Interviewer: A tryptophan on one of the target's helices marks this site, with arginines close by. The target is a peptidoglycan recognition protein family domain-containing protein, and the binder is a 65-residue minibinder.

Target sequence: MSRVIHRIIIHCAATPNGRVLGRDGENAAQVIDRWHRARGFHRDAPANDNGLPSIGYHGVIDADGQLLTGRGEEEVGAHVRGYNQDSLGLCLVGTDQFTSAQWAVLRTQILTLRVRWPEATLHGHNEFSSKLCPGFSVPAWAAEDFAPLRDHLCELMP

Starting binder: MSFDDIMELLDELAEEVDDDDIEQFKNVRKYFIEEKKEYEENGSSISLEDFLEQFYDLIMHLYYN

Co-folded model of the target and the binder:
């Protein structure tokens, strides 16, 4: 049976703004997967075949706008304690400023997911914990019709 | 930055987090010790600076998430 998705939760990687995380033969999802293995995460029953045994997020958006798969949408994530069962987790590489490519990909992804799960509410990780992640207000972003937030926009690092 | 600087950062931040996150900090600490040993024994194509920066990034990721 498909999971019922009540929430879409946005995260950041807490890495330098505008810096591509994928490098040296690894994409950003592979880096985060290695980090999540070190944190103690493991996928019990992977619903896709992307070679990522530990990643807790369902999707990752690198600084250059590359959209990468994490856990399959049918899988319970590991991204917000107490809220994993009925949510999707999306991670932006960066801390609190994101490139125009990242904002564009994020907007498209959210609109696509909202068509599939029209009852799902949209949140930042900071709505469920004292953590700063994702470094901006998701409600404020939604109020701007998902346009890039001026104070949270950066250039891609050379 | 040194190996000791990374260990000190891990220990300082572990004191600031909720009980729910402490086990993850212990796991990362163990992972760092194992990777440090492997780096020292087998050599590496990356510099010590790059090796330590990767762990700084992991620790920041862990602390925020």
């Amino acid at each position: 049976m498909s999971r019922v998705i009540h929430r879409i939760i946005i995260h950041c990687a807490a890495t330098p703004n505008g810096r591509v995380l994928g490098r040296d033969g690894e994409n950003a999802a592979q880096v985060i997967d290695r980090w999540h293995r070190a944190r103690g995460f493991h996928r019990d029953a992977p619903a896709n075949d992307n070679g990522l045994p530990s990643i807790g997020y369902h999707g990752v958006i690198d600084a250059d706008g590359q959209l990468l798969t994490g856990r399959g949408e049918e899988e319970v994530g590991a991204h917000v304690r107490g809220y994993n069962q009925d949510s999707l987790g999306l991670c932006l590489v960066g801390t609190d400023q994101f490139t125009s490519a990242q904002w564009a990909v994020l907007r498209t992804q959210i609109l696509t997911l909202r068509v599939r799960w029209p009852e799902a509410t949209l949140h930042g990780h900071n709505e469920f914990s004292s953590k700063l992640c994702p470094g901006f207000s998701v409600p404020a972003w939604a109020a701007e019709d998902f346009a890039p937030l001026r104070d949270h926009l950066c250039e891609l690092m050379p | 930055m040194s190996f000791d600087d990374i260990m000190e950062l891990l220990d300082e931040l572990a004191e600031e987090v909720d009980d729910d996150d402490i086990e993850q900090f212990k796991n990362v600490r163990k992972y760092f010790i194992e990777e440090k040993k492997e780096y020292e024994e087998n050599g590496s194509s990356i510099s010590l600076e790059d090796f330590l920066e990767q762990f700084y990034d992991l620790i920041m990721h862990l602390y925020y998430n």

How do they meet?

Designer: Mainly through binder helices 2 and 3, which lie against target W35 and R39. Every structure and every shift in binding here is a computed prediction, unchecked by experiment.

Interviewer: What does D57L do, on helix 3?

Designer: Binder D57 forms a salt bridge with target R19 and rests on W35. With leucine, the modelled interaction gets stronger. L57 lies against target P16 and W35, suggesting that this patch prefers nonpolar contact. This mutant becomes the parent, the design that further mutations build on.

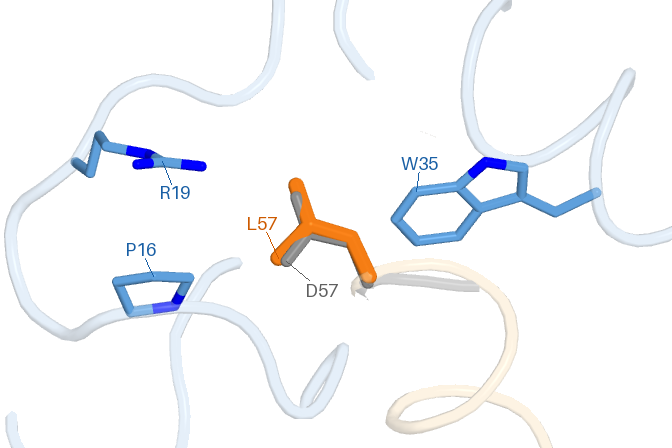
D57L beside target P16, R19 and W35, with the old side chain gray, the new one orange and target residues blue. The close-ups each come from a single predicted structure, whose polar contacts are dashed; the discussion ignores those that don't recur across predictions.

Interviewer: And D21E with Q54D?

Designer: D21, on helix 2, pairs with target R81 and K131; Q54, on helix 3, grazes target W35. Together the mutations are expected to enhance affinity. E21 keeps only the K131 bridge, while D54 bridges to target R34 and hydrogen-bonds to W35. Those new bonds may contribute, though neither mutation is isolated. Both enter the parent.

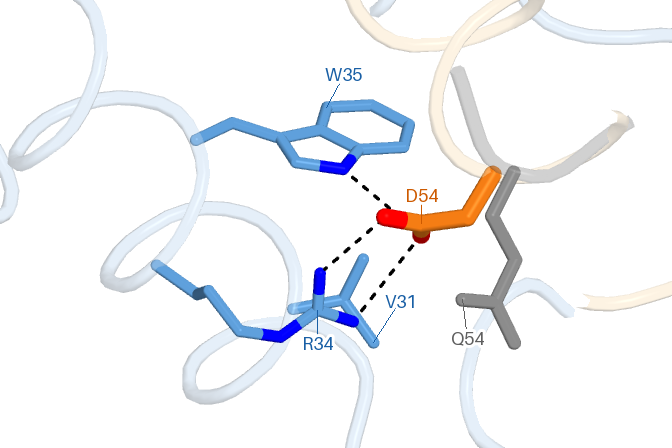
Q54D near target V31, R34 and W35.

Interviewer: What about L62D?

Designer: L62, late in helix 3, leans on target R39. The mutation is expected to hurt. D62 forms a salt bridge with R39, but binder Q24 loses its hydrogen bond to that arginine and V28 its contact. The charge probably disturbs an existing network.

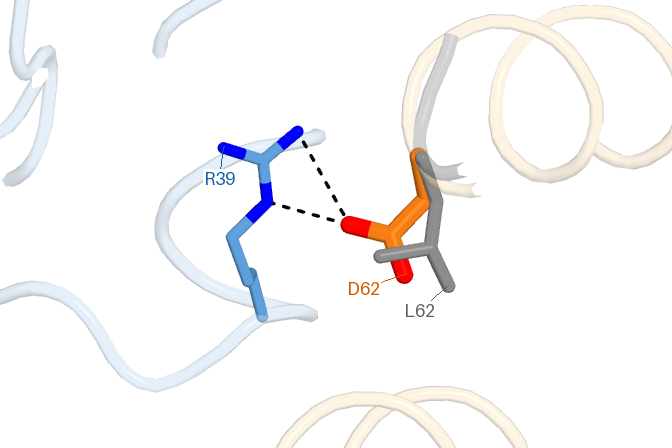
L62D beside target R39.

Interviewer: Suppose E21D, I33L and D54M come together.

Designer: E21 pairs with target K131, I33 has no stable target partner, and D54 bonds to target R34 and W35. The modelled interaction gets much weaker. D21 reaches target R81 and K131, L33 stays uninvolved, and M54 only skims R34 and W35. Losing the bonds of D54 is a plausible cause.

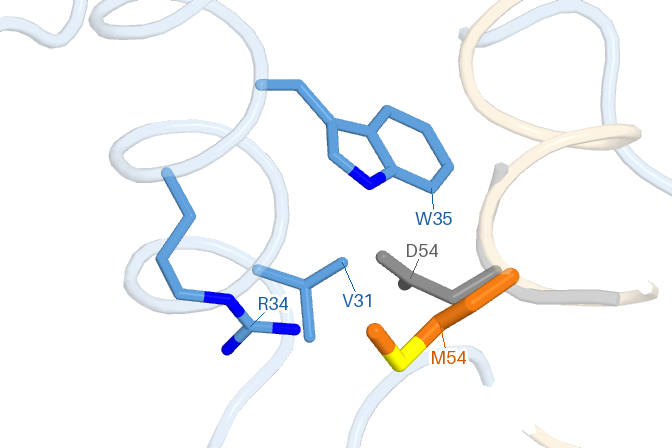
D54M with target V31, R34 and W35.

Interviewer: How about D50T, L62V and N65K?

Designer: D50, on helix 3, sits near target D24, L62 touches target R39, and terminal N65 hydrogen-bonds to the target's C12 backbone. This combination is expected to reduce affinity sharply. T50 brushes D24 and V62 still meets R39. K65 loses the C12 bond and brings positive charge near R39, which may explain part of the drop.

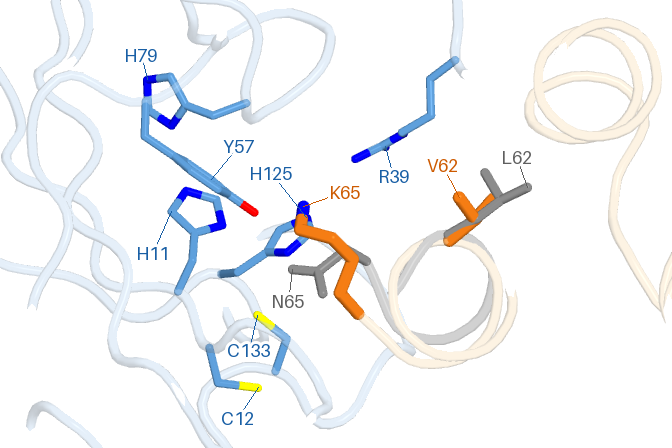
N65K and L62V among target C12, R39, Y57 and C133.

Interviewer: And D50Y alone?

Designer: D50 faces a like charge in target D24. Predicted affinity is essentially unchanged. Y50 settles against target R23, so the apparent repulsion seems to cost little. The parent keeps D50.

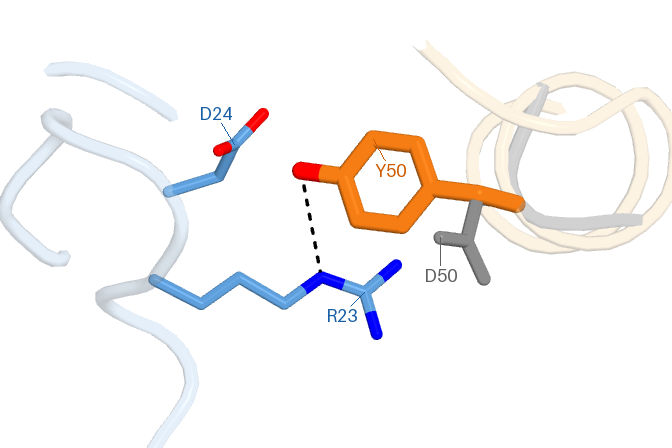
D50Y near target R23 and D24.

Interviewer: What happens with Y63N?

Designer: Y63, on helix 3, bonds to target K131 through its backbone. The modelled interaction stays about level. N63 hardly reaches K131, while binder N65 gains a backbone bond to target R39. The ring appears dispensable, but the parent stays as it is.

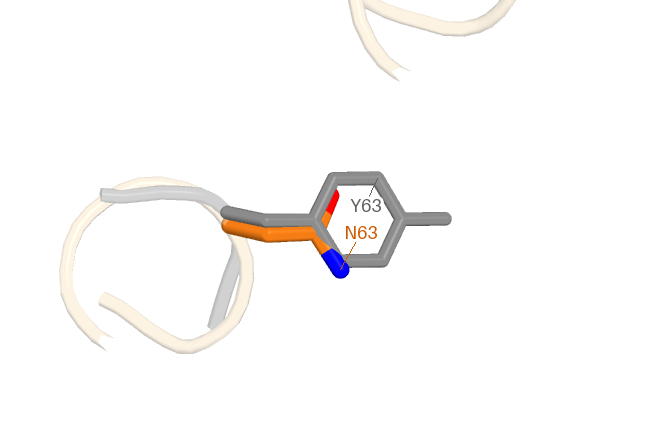
Y63N, with no target residue close enough to draw.

Interviewer: What of H61I?

Designer: H61, on helix 3, nestles against target W35, R39 and Y57, hydrogen-bonding to H36, R39 and the A13 backbone. Isoleucine is expected to hurt badly. It touches target A13, A14 and W35 but loses H36, R39 and Y57. A short, branched side chain probably fills this pocket less well than a flat ring.

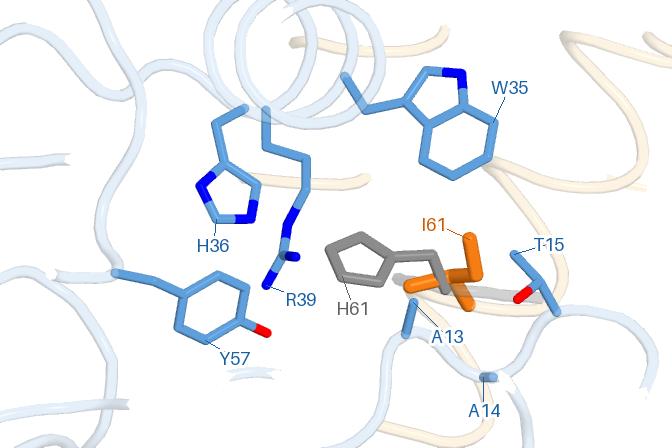
H61I amid target A13, W35, H36, R39 and Y57.

Interviewer: And L58Y, a helical turn away?

Designer: L58 rests on target W35. With tyrosine, the modelled interaction gets weaker. Y58 adds contact with target A38 and a bond to the R39 backbone, but binder N27 loses its own bond there, and D20 and Q24 lose packing. The larger ring may crowd helix 2.

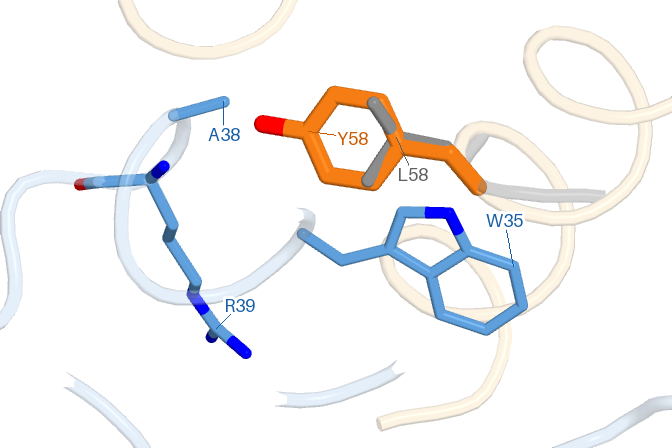
L58Y beside target W35, A38 and R39.

Interviewer: What do Q24E and D54I do?

Designer: Binder Q24, on helix 2, hydrogen-bonds to target R39 and touches F41; D54 holds target R34 and W35. The pair is expected to reduce affinity greatly. E24 gains a salt bridge with R39, but I54 scarcely meets W35. Suspicion again falls on losing D54, though E24 could share the blame.

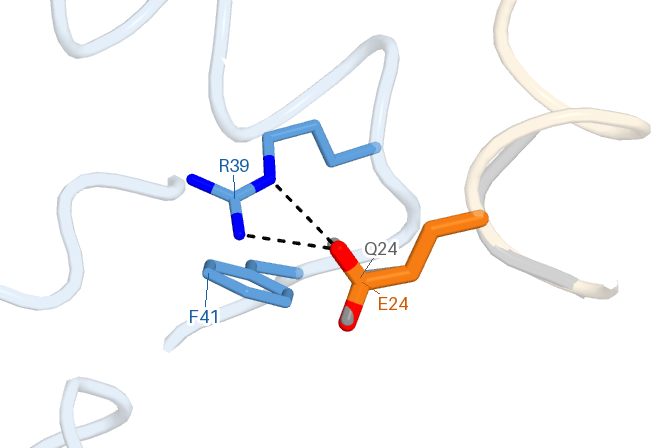
Q24E with target R39 and F41.

Interviewer: Take E21D, F25A and H61F.

Designer: E21 pairs with target K131, F25 on helix 2 has no lasting target contact, and H61 hydrogen-bonds within its pocket. These mutations are expected to help. D21 keeps the bridge, A25 remains off the interface, and F61 fits against target A13, W35, H36, R39 and Y57. Ring packing may matter more than histidine's hydrogen bonds, although the credit cannot be divided. All three join the parent.

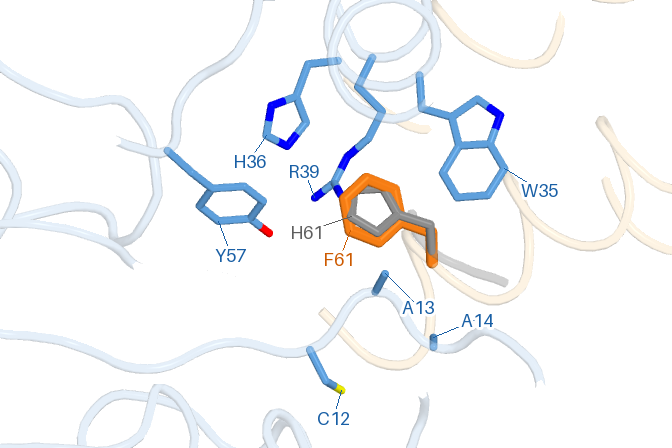
H61F amid target A13, W35, H36, R39 and Y57.

Interviewer: And E53Y, Y64W and N65Q?

Designer: On helix 3, E53 bridges to target R19 and R23, and Y64 spreads over target loops, bonding backbone to backbone with C133. N65 bonds to target C12, R39, Y57 and K131. The modelled interaction gets weaker. Y53 loses both bridges, W64 loses target C12, C133 and G135, and Q65 gives up the R39 bonds. Any of these could be responsible.

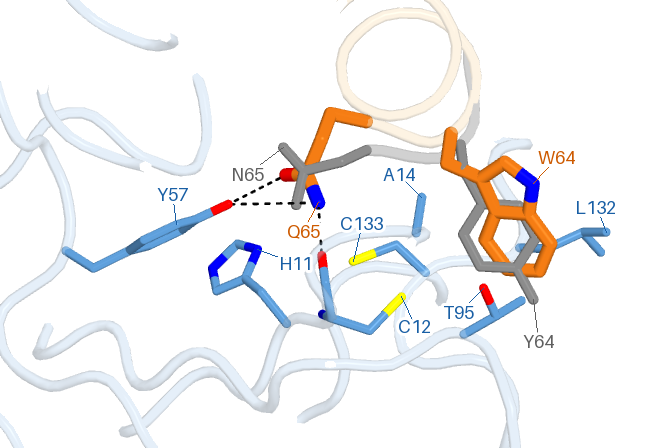
N65Q and Y64W near target C12, Y57, T95, L132 and C133.

Interviewer: What about Y31M with L58W?

Designer: Binder Y31, on helix 2, touches target A38, and L58 lies against target W35 and R39. This mutant is expected to hurt severely. Its placement on the target is too uncertain for contacts to explain why.

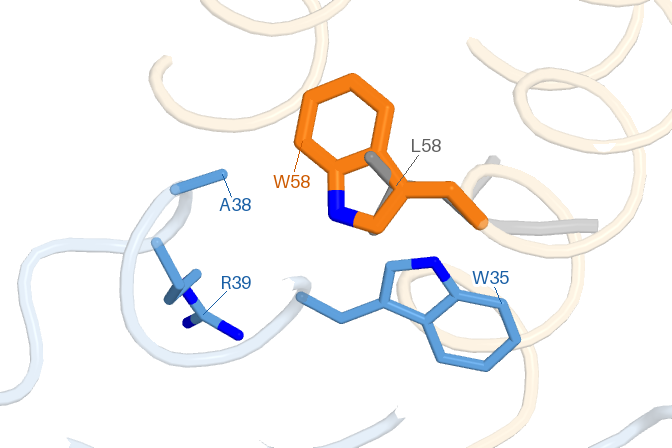
L58W with target W35, A38 and R39.

Interviewer: How does M60Q fare?

Designer: M60, on helix 3, just brushes target A14. Expected affinity hardly moves. Q60 makes the same glancing contact, suggesting a peripheral position. The parent keeps methionine.

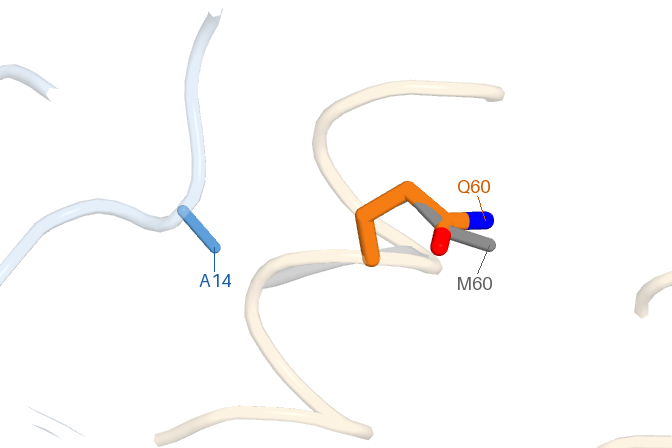
M60Q beside target A14.

Interviewer: And Q24G with F61D?

Designer: Q24 engages target R39 and F41, while F61 fills the pocket beside target W35. The mutations are expected to reduce affinity. G24 retains only faint contact. D61 touches W35 and bridges to R39 but loses target A13, H36 and Y57. The new charge pairing apparently cannot repay what both positions give up.

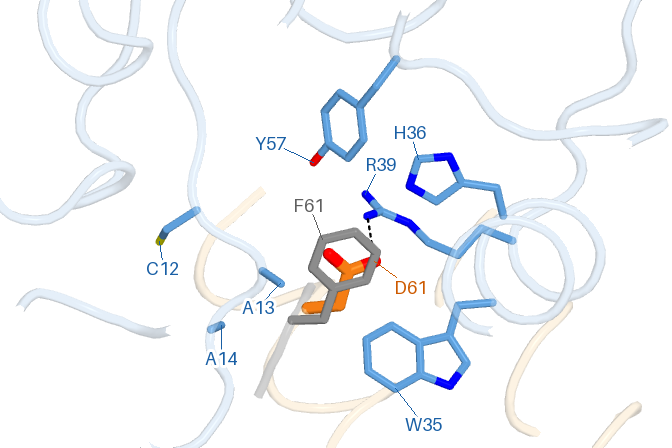
F61D among target A13, W35, H36, R39 and Y57.

Interviewer: What if Q24G comes with N65M?

Designer: Q24 hydrogen-bonds to target R39, and N65 to target C12, R39, Y57 and K131. Here the modelled interaction gets far weaker. Glycine loses its bond, and M65 touches R39 but keeps only the backbone bond to K131. Stripping polar contacts at both positions is the likely cost.

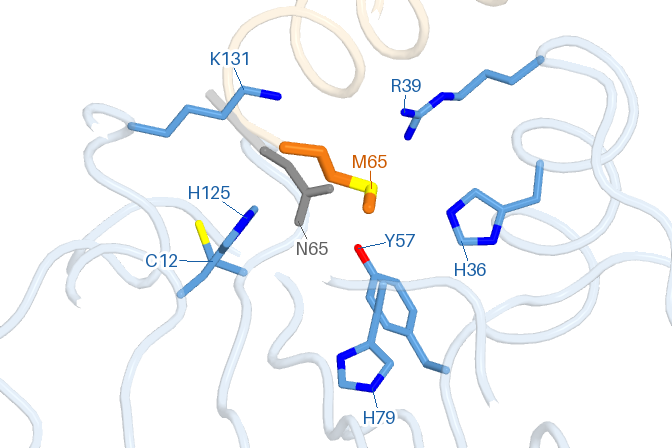
N65M near target C12, R39, Y57 and K131.

Interviewer: Consider N27F, F61Y and N65Q.

Designer: N27, on helix 2, bonds to the target's R39 backbone, F61 occupies the pocket by target W35, and N65 holds its polar network. A large loss of affinity is expected. F27 shifts to target A38, Y61 bonds to target H36 and Y57 but leaves R39, and Q65 retains only its K131 bond and C133 contact. Binder D20 also loses target R81, so the damage may be spread widely.

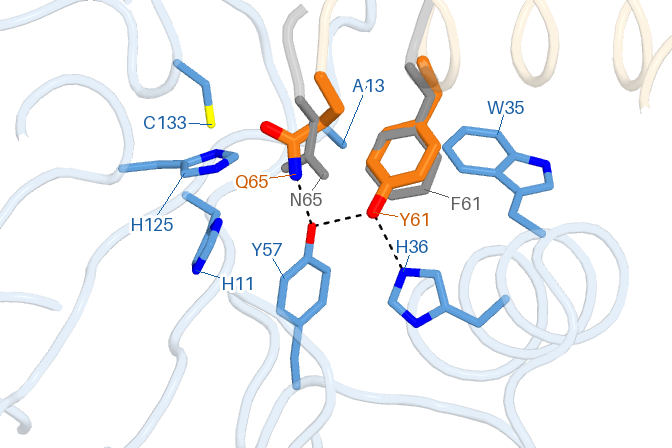
F61Y and N65Q with target W35, H36, Y57 and C133.

Interviewer: What does D50Y do in this parent?

Designer: D50 still lies near target D24. The mutation is expected neither to help nor to hurt. Y50 again meets target R23, apparently an even trade, and is not kept.

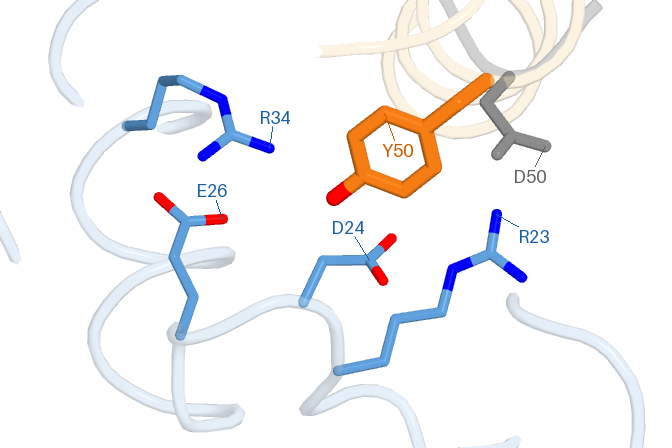
D50Y near target R23, D24, E26 and R34.

Interviewer: And D21E with L58M?

Designer: D21 pairs with target K131, and L58 contacts target W35 and R39. The modelled interaction is about as strong as before. E21 preserves the bridge, and M58 lies on target W35 and A38. Both seem to be tolerated conservative swaps, and the parent stands.

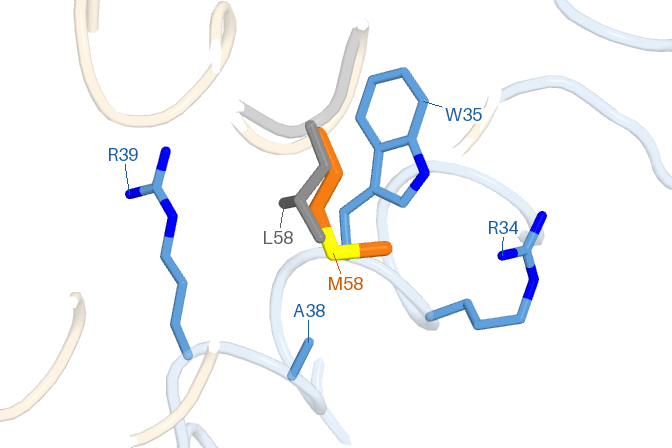
L58M beside target R34, W35, A38 and R39.

Interviewer: Which design comes out best overall?

Designer: The one carrying F25A, Q54D, D57L and H61F, with position 21 back to aspartate. Its modelled interaction is far stronger than the starting binder's.

Final binder: MSFDDIMELLDELAEEVDDDDIEQAKNVRKYFIEEKKEYEENGSSISLEDFLEDFYLLIMFLYYN

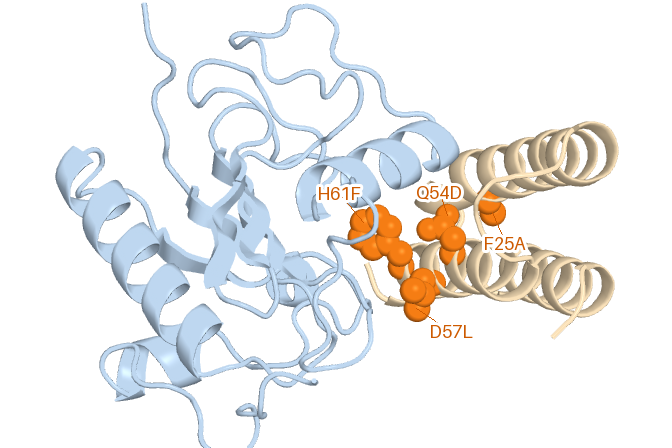
The final complex, with the target pale blue, the binder pale orange and side chains that differ from the start as orange spheres.

Interviewer: So what does this target want from a binder?

Designer: The predictions favor nonpolar packing around target W35: leucine at binder position 57, leucine or methionine at 58, and a flat ring at 61, phenylalanine in the best design. Around that core they favor binder D54 facing target R34 and W35, Q24 and N27 bonding to target R39, E53 pairing with target R19 and R23, and Y64 and N65 against the target's loops. Those preferences rest on combined mutations, so they are less certain. Either acid at binder position 21 can pair with target K131, and positions 50, 60 and 63 tolerate the swaps tried.

In the binder, the predictions argue against bulky aromatics at 58, isoleucine or aspartate at 61, nonpolar residues at 54, and replacing N65. They also disfavor adding acids just to reach target R39: the salt bridge forms from 24, 61 or 62, yet each such mutant is expected to bind more weakly.